The starting design is a 94-residue minibinder that rests mainly its second helix against the target, a PemK/MazF family toxin of a type II toxin-antitoxin system from Chitinophagaceae. All structures and binding effects here are computed rather than measured, and they may be mistaken.

Target: MFSPRQIIYITPFYFKNGNTPKPKYLVVLANESNKTIVASLTTRTNHVPSFVNKSHGCINIDDRCYNAYVFDPGKIIGDAGFFFPDPRPTFIYGNEVDDFDVTTLESVYPIEGVDYEIKDTLKQDEYESLIKCLQASRSVKRKIKKLLSNL

Starting design: GISRRERERRAALVEELRSQAKRVRGLFVRRLERAGSPRAAREAKRSLLDIKRISFLLVLLDEMGQRGDPDFDREREEIKGLIEERREHFERTQ

Co-folded model of the target and the binder:
Amino acid sequence: MFSPRQIIYITPFYFKNGNTPKPKYLVVLANESNKTIVASLTTRTNHVPSFVNKSHGCINIDDRCYNAYVFDPGKIIGDAGFFFPDPRPTFIYGNEVDDFDVTTLESVYPIEGVDYEIKDTLKQDEYESLIKCLQASRSVKRKIKKLLSNL
Amino acid sequence: GISRRERERRAALVEELRSQAKRVRGLFVRRLERAGSPRAAREAKRSLLDIKRISFLLVLLDEMGQRGDPDFDREREEIKGLIEERREHFERTQ
Repeated sequence: MFSPRQIIYITPFYFKNGNTPKPKYLVVLANESNKTIVASLTTRTNHVPSFVNKSHGCINIDDRCYNAYVFDPGKIIGDAGFFFPDPRPTFIYGNEVDDFDVTTLESVYPIEGVDYEIKDTLKQDEYESLIKCLQASRSVKRKIKKLLSNL
Repeated sequence: GISRRERERRAALVEELRSQAKRVRGLFVRRLERAGSPRAAREAKRSLLDIKRISFLLVLLDEMGQRGDPDFDREREEIKGLIEERREHFERTQ
């Protein structure tokens, strides 16, 4: 169903906490132990420390438990040429990386082209940088870090 | 709490509804694939969005079942009715 490095677009995405469903980009990080680990993408910046240079790549500030991976606008990050069209940087926040049961994803989003769209596959070097960033994080959930350490 | 046997019974009932929802989804997917106009395509997609919502409700129903929620049977009957309504809608718009 979902494979590591895929950039997925879902409209609408249903949140575990019951928040109003909305369109979301996701990056698939791994499949481990019947779980799919995904990173939500956002342009929201209201929790970024003011001194941080929002440049492409990893931001990891251990004493603040702050961890994010930044995608510069217009930078090609997919094997087939994908880039985020928003003029703002796009972020993955380590504390928002989550896991879903594969069976849950298959039951809600079974059909490519109907329930979700695969936009591209993240370039291998970008994926490795992202994984390394999340592995170093103090804000990524412990269960997620354990699953990521099996890669 | 509820017994393991009762949890298993509830899980099986949820899977039955998932199978029913999957079949109705297939009907509307085929309709979308055969749509002869933008309007027909939008109408089929609208029904597919309703079925996606139903599929999420089945995730919540499964959670209710596993935690022993006393409203499980009532919620199951409501979701079953939603699936049946989508099948009937498909038949009426054939």

Along the binder's second helix, Leu48 meets target Val114, while Arg53 and Phe56 lie against target Tyr14. Binder Lys52 hydrogen-bonds to the backbone of target Thr11 and Asp115. Binder Ser55 and Val59 face a target helix carrying Thr104, Ser107 and Val108. From the binder's first helix, Arg25 reaches a target loop at Pro110, Ile111 and Asp115.

Every edit is to the binder, and each mutant is built from and compared with the incumbent, the best design so far.

## Mutant 1

Would you expect Arg53 to Trp, together with Phe56 to Gln, to destabilise the complex?

Prediction: Yes, it is likely much less stable. Both original residues lean on target Tyr14, and the mutant finds no reliable placement. Losing an aromatic partner for that tyrosine may matter, but the two edits cannot be separated.

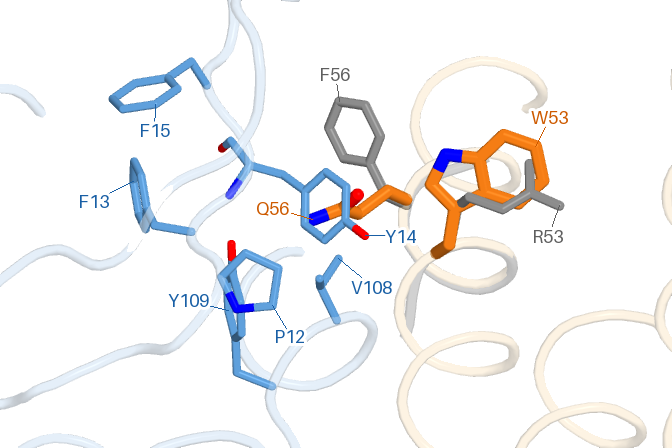
Arg53 to Trp and Phe56 to Gln, laid onto the incumbent's pose near target Tyr14 and Val108, with old side chains gray, new ones orange and target residues blue. The close-ups each come from a single predicted structure, whose polar contacts are dashed; a bond that most other predictions lack is treated as absent in the text.

## Mutant 2

Should we expect Leu48 to Trp to boost binding?

Prediction: No, expect a steep decline. Leucine makes a hydrophobic contact with target Val114, whereas with tryptophan the docking becomes uncertain. The large, rigid ring may suit this spot poorly.

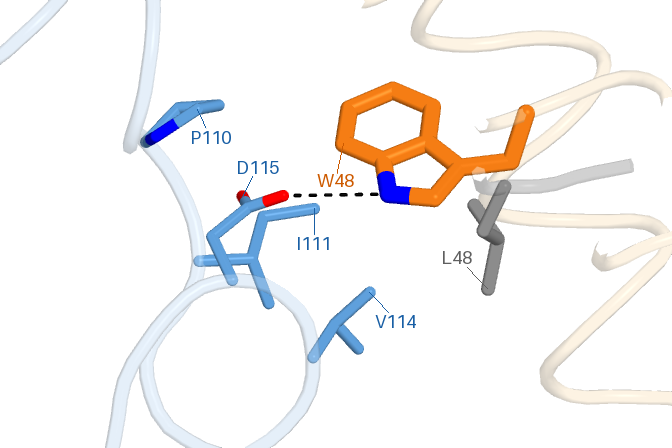
Leu48 to Trp beside target Ile111, Val114 and Asp115.

## Mutant 3

What does Arg25 to Leu do to binding?

Prediction: Negative, and strongly so. Arginine lies along target Pro110 and Ile111 and forms a salt bridge with Asp115. Leucine leaves no dependable pose, perhaps because it lacks both the reach and the polar tip.

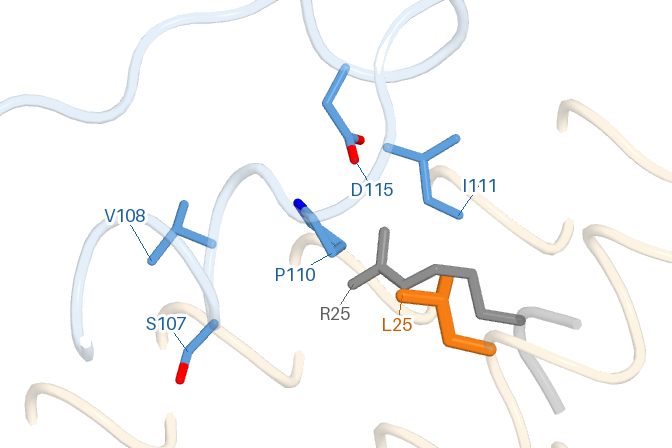
Arg25 to Leu near target Pro110, Ile111 and Asp115.

## Mutant 4

Do Ser19 to Ala and Val29 to Ala, made together, push affinity up or down?

Prediction: Down. Both sit in the first helix. Position 19 has no lasting target contact either way, and position 29 only grazes target Ile111 before and after. The contacts do not explain the decline.

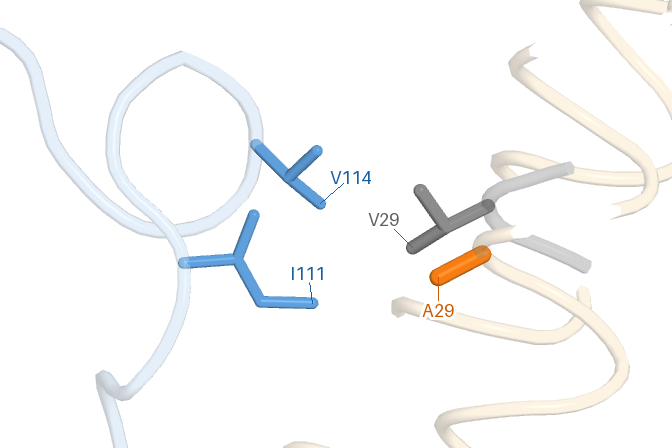
Val29 to Ala near target Ile111 and Val114.

## Mutant 5

After Leu48 to Arg, does binding go down?

Prediction: Yes, it likely falls a long way. Leucine's contact with target Val114 gives way to an unresolved placement. A charged side chain is a poor partner for valine, and since tryptophan also fares badly, the position seems to want a hydrophobic residue of moderate size.

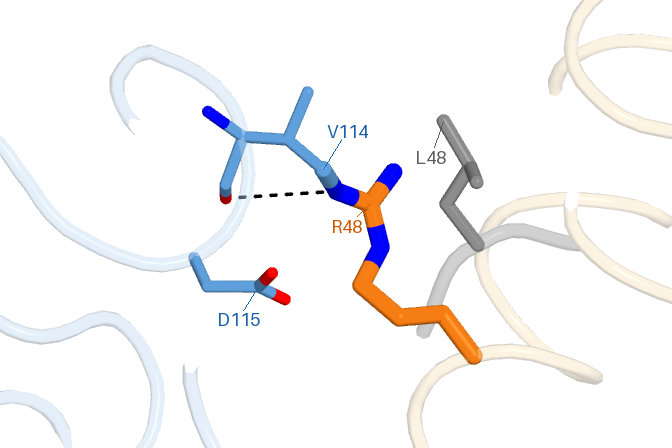
Leu48 to Arg beside target Val114 and Asp115.

## Mutant 6

Where does the mutant with Asp50 to Ala and Ser55 to Leu stand against the incumbent?

Prediction: Far behind. Asp50, in the second helix, has no regular target partner, while Ser55 hydrogen-bonds to the backbone of target Ser107 and touches Val108. The mutant cannot be placed with confidence. Leucine may crowd the target helix, though the Asp50 edit could also contribute.

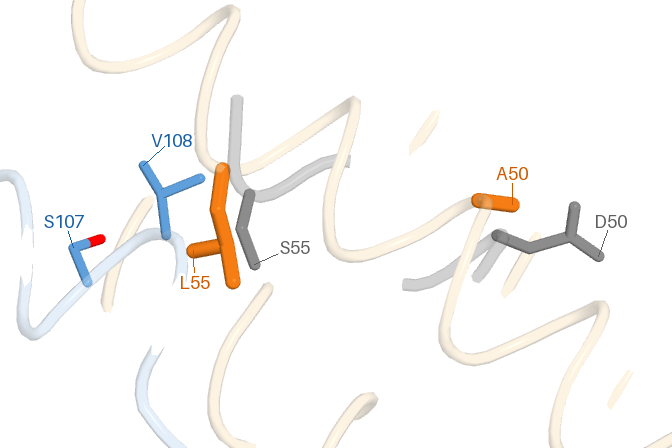
Asp50 to Ala and Ser55 to Leu, with target Ser107 and Val108.

## Mutant 7

Would you expect Ser55 to Ala to destabilise the complex?

Prediction: No, it is likely stabilised, and this mutant becomes the incumbent. Alanine gives up the hydrogen bond and only brushes target Ser107 and Val108, while binder Lys52 loses touch with target Pro12. These losses do not explain a gain. Alanine favours helices, and being small may matter more here than having a hydroxyl.

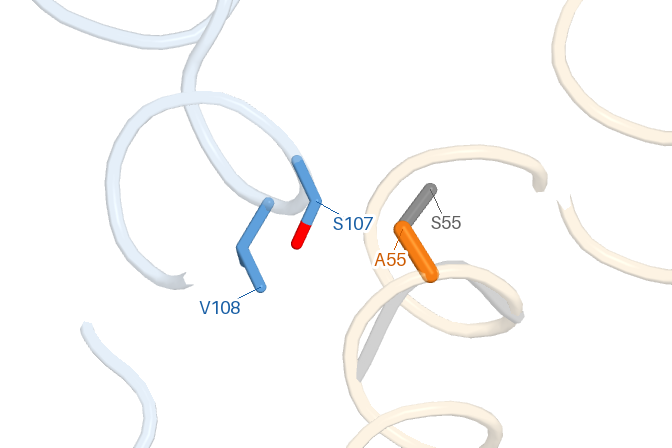
Ser55 to Ala facing target Ser107 and Val108.

## Mutant 8

Should we expect Phe56 to Trp to boost binding?

Prediction: Yes, a boost is likely, and the edit joins Ala55 in the incumbent. Phenylalanine rests against target Tyr14 and Val108. Tryptophan keeps both and extends to Phe15 and Lys16, so its broader ring plausibly covers more of this loop.

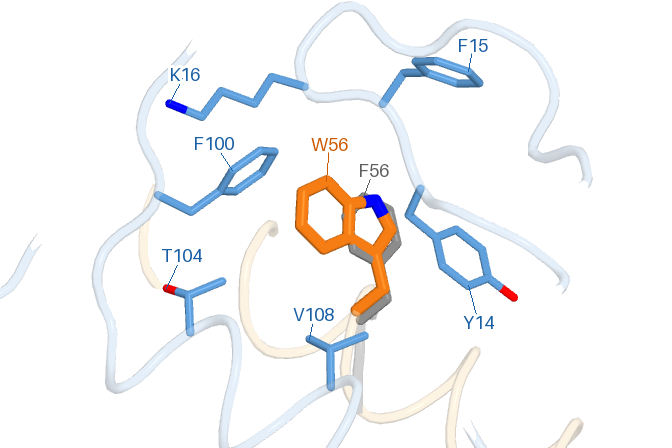
Phe56 to Trp among target Tyr14, Phe15, Lys16 and Val108.

## Mutant 9

How does Val29 to Phe affect binding?

Prediction: Neutral, so the incumbent stays. Valine just skims target Ile111, whereas phenylalanine settles against Ile111 and Val114. The added hydrophobic contact brings no evident benefit.

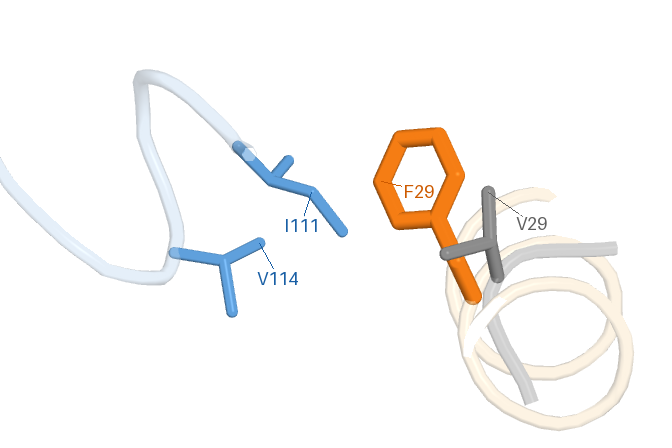
Val29 to Phe beside target Ile111 and Val114.

## Mutant 10

Which way does affinity move with Lys52 to Leu plus Trp56 to Leu?

Prediction: Sharply down. Lys52 bonds to the target backbone at Thr11 and Asp115, and Trp56 spans target Tyr14 to Lys16 and Val108. With both replaced, no convincing pose emerges. This mutant alone cannot tell us which loss matters.

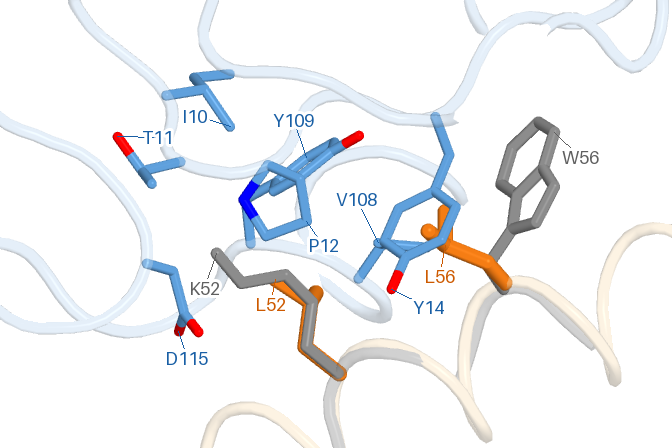
Lys52 to Leu and Trp56 to Leu, laid onto the incumbent's pose near target Thr11, Tyr14, Val108 and Asp115.

## Mutant 11

With Ala55 and Trp56 in place, does Arg25 to Leu lower binding?

Prediction: Yes, a large drop is likely. In this incumbent, arginine still lies along target Pro110 and Ile111, but hydrogen-bonds to the Ser107 backbone in place of the Asp115 salt bridge. Leucine again leaves the docking in doubt, which suggests that the long, polar side chain matters beyond any one salt bridge.

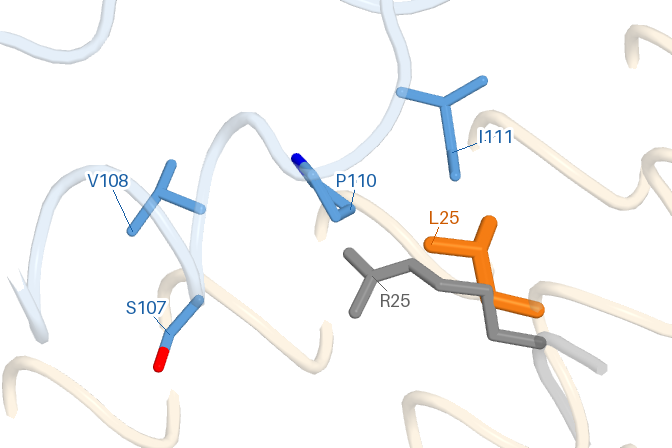
Arg25 to Leu near target Ser107, Pro110 and Ile111.

## Mutant 12

Where does Trp56 to Leu, on its own, stand against the incumbent?

Prediction: Far behind. Without the ring that covers target Tyr14, Phe15, Lys16 and Val108, the binder has no well-defined position. Hydrophobicity alone seems insufficient, and a broad aromatic face fits all the results at this position.

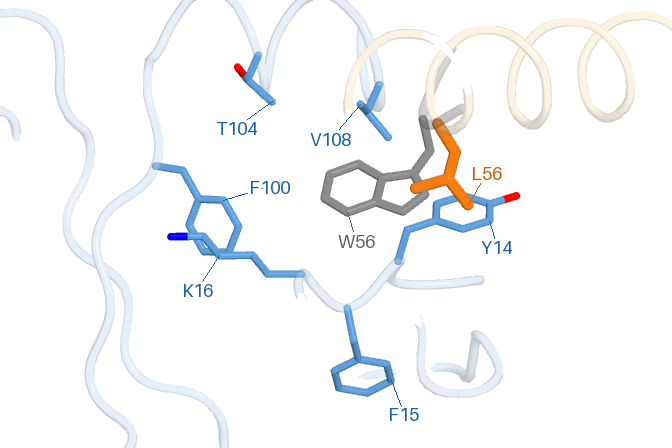
Trp56 to Leu among target Tyr14, Phe15, Lys16 and Val108.

## Mutant 13

Would you expect Met64 to Leu to destabilise the complex?

Prediction: No, stability likely stays about the same. This second-helix position makes no sustained target contact with either side chain, and the incumbent keeps its methionine.

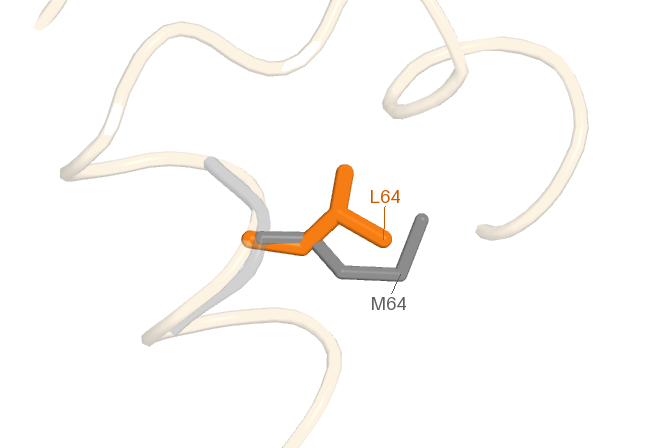
Met64 to Leu, with no target residue close enough to be drawn.

## Mutant 14

Should we expect Lys52 to Leu, by itself, to boost binding?

Prediction: No, expect a severe decline. Leucine retains lysine's contacts with target Tyr14, Val108 and Tyr109 and adds Pro12, but cannot hydrogen-bond to the backbone of Thr11 and Asp115. Binder Arg25 also trades its Ser107 bond for a salt bridge with Asp115. Lysine's amino group appears to be an anchor that hydrophobic contact cannot replace.

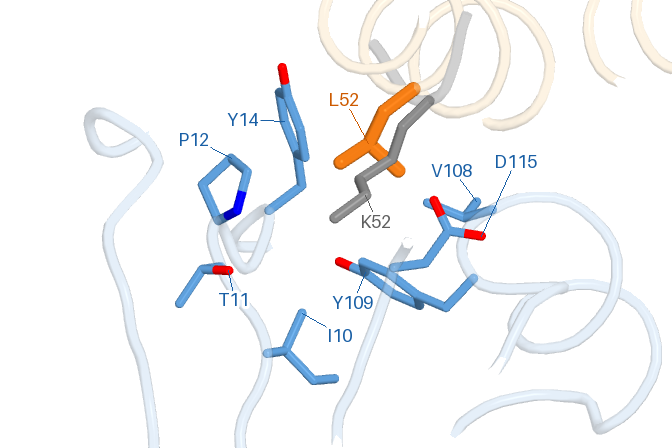
Lys52 to Leu among target Thr11, Pro12, Tyr14, Tyr109 and Asp115.

## Mutant 15

What does Leu48 to Trp do to binding in the present incumbent?

Prediction: Negative, by a wide margin. Tryptophan keeps leucine's contact with target Val114, adds Ile111 and hydrogen-bonds to Asp115. Meanwhile, binder Arg25 loses Ile111. The bulky ring may disturb its neighbours, at a cost that the new contacts do not repay.

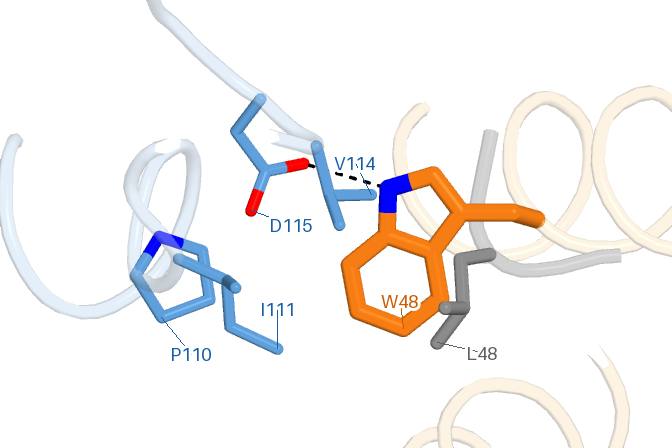
Leu48 to Trp against target Ile111, Val114 and Asp115.

## Mutant 16

Does Arg25 to Thr push affinity up or down?

Prediction: Down. Threonine loses arginine's links to target Ser107 and Pro110 and only just reaches Ile111, which binder Leu48 now contacts. The setback is smaller than with leucine, but threonine is probably too short to do arginine's job.

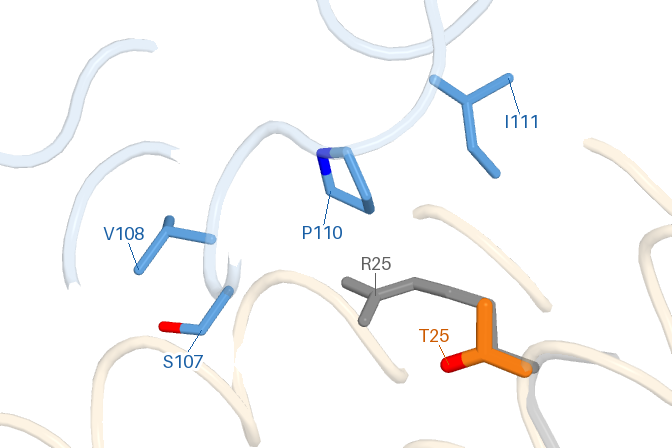
Arg25 to Thr near target Ser107, Pro110 and Ile111.

## Mutant 17

After Ala21 to Leu and Lys45 to Tyr, does binding go down?

Prediction: No, it likely goes up, and both edits enter the incumbent. Position 21, in the first helix, has no persistent target contact before or after. In the second helix, Lys45 scarcely meets target Gly113, whereas tyrosine lies against Val114. That hydrophobic contact is a plausible explanation, but neither edit is tested alone.

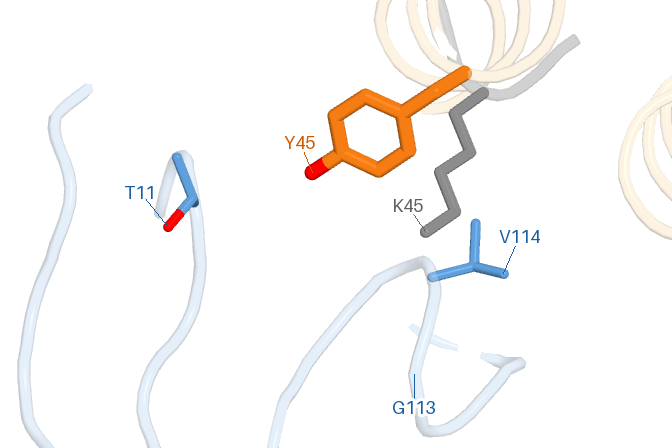
Lys45 to Tyr near target Thr11, Gly113 and Val114.

## The resulting design

The best design overall carries Ala21 to Leu, Lys45 to Tyr, Ser55 to Ala and Phe56 to Trp. It is predicted to bind far better than the starting design, with a confidently modelled interface.

Final design: GISRRERERRAALVEELRSQLKRVRGLFVRRLERAGSPRAAREAYRSLLDIKRIAWLLVLLDEMGQRGDPDFDREREEIKGLIEERREHFERTQ

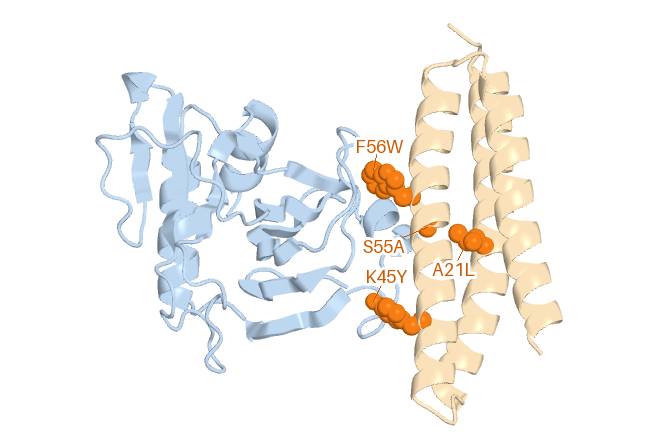
The whole final complex, with the target pale blue, the binder pale orange and the side chains that differ from the start as orange spheres.

## What this target wants

The predictions favour two long, basic side chains on the binder. Lys52 bonds to the target backbone at Thr11 and Asp115, and Arg25 lies along target Pro110 and Ile111 while bonding to the Ser107 backbone.

They also favour a large aromatic at binder position 56, with tryptophan the best tried, against target Tyr14, Lys16 and Val108. Binder position 55 does best with a small alanine beside target Val108, and position 48 with a moderately sized leucine on target Val114. Binder Tyr45 also meets Val114, though its benefit is seen only together with Leu21. Binder Arg53 and Val59 complete the interface at target Tyr14 and Thr104, but their individual worth is untested.

The predictions argue against shortening the binder's side chains at 25 and 52 or stripping their charge, against giving up the ring at 56, and against bulk or charge at 48. Bulk at 55 is also suspect. Extra contact, as at 29 and 48, does not by itself improve predicted binding.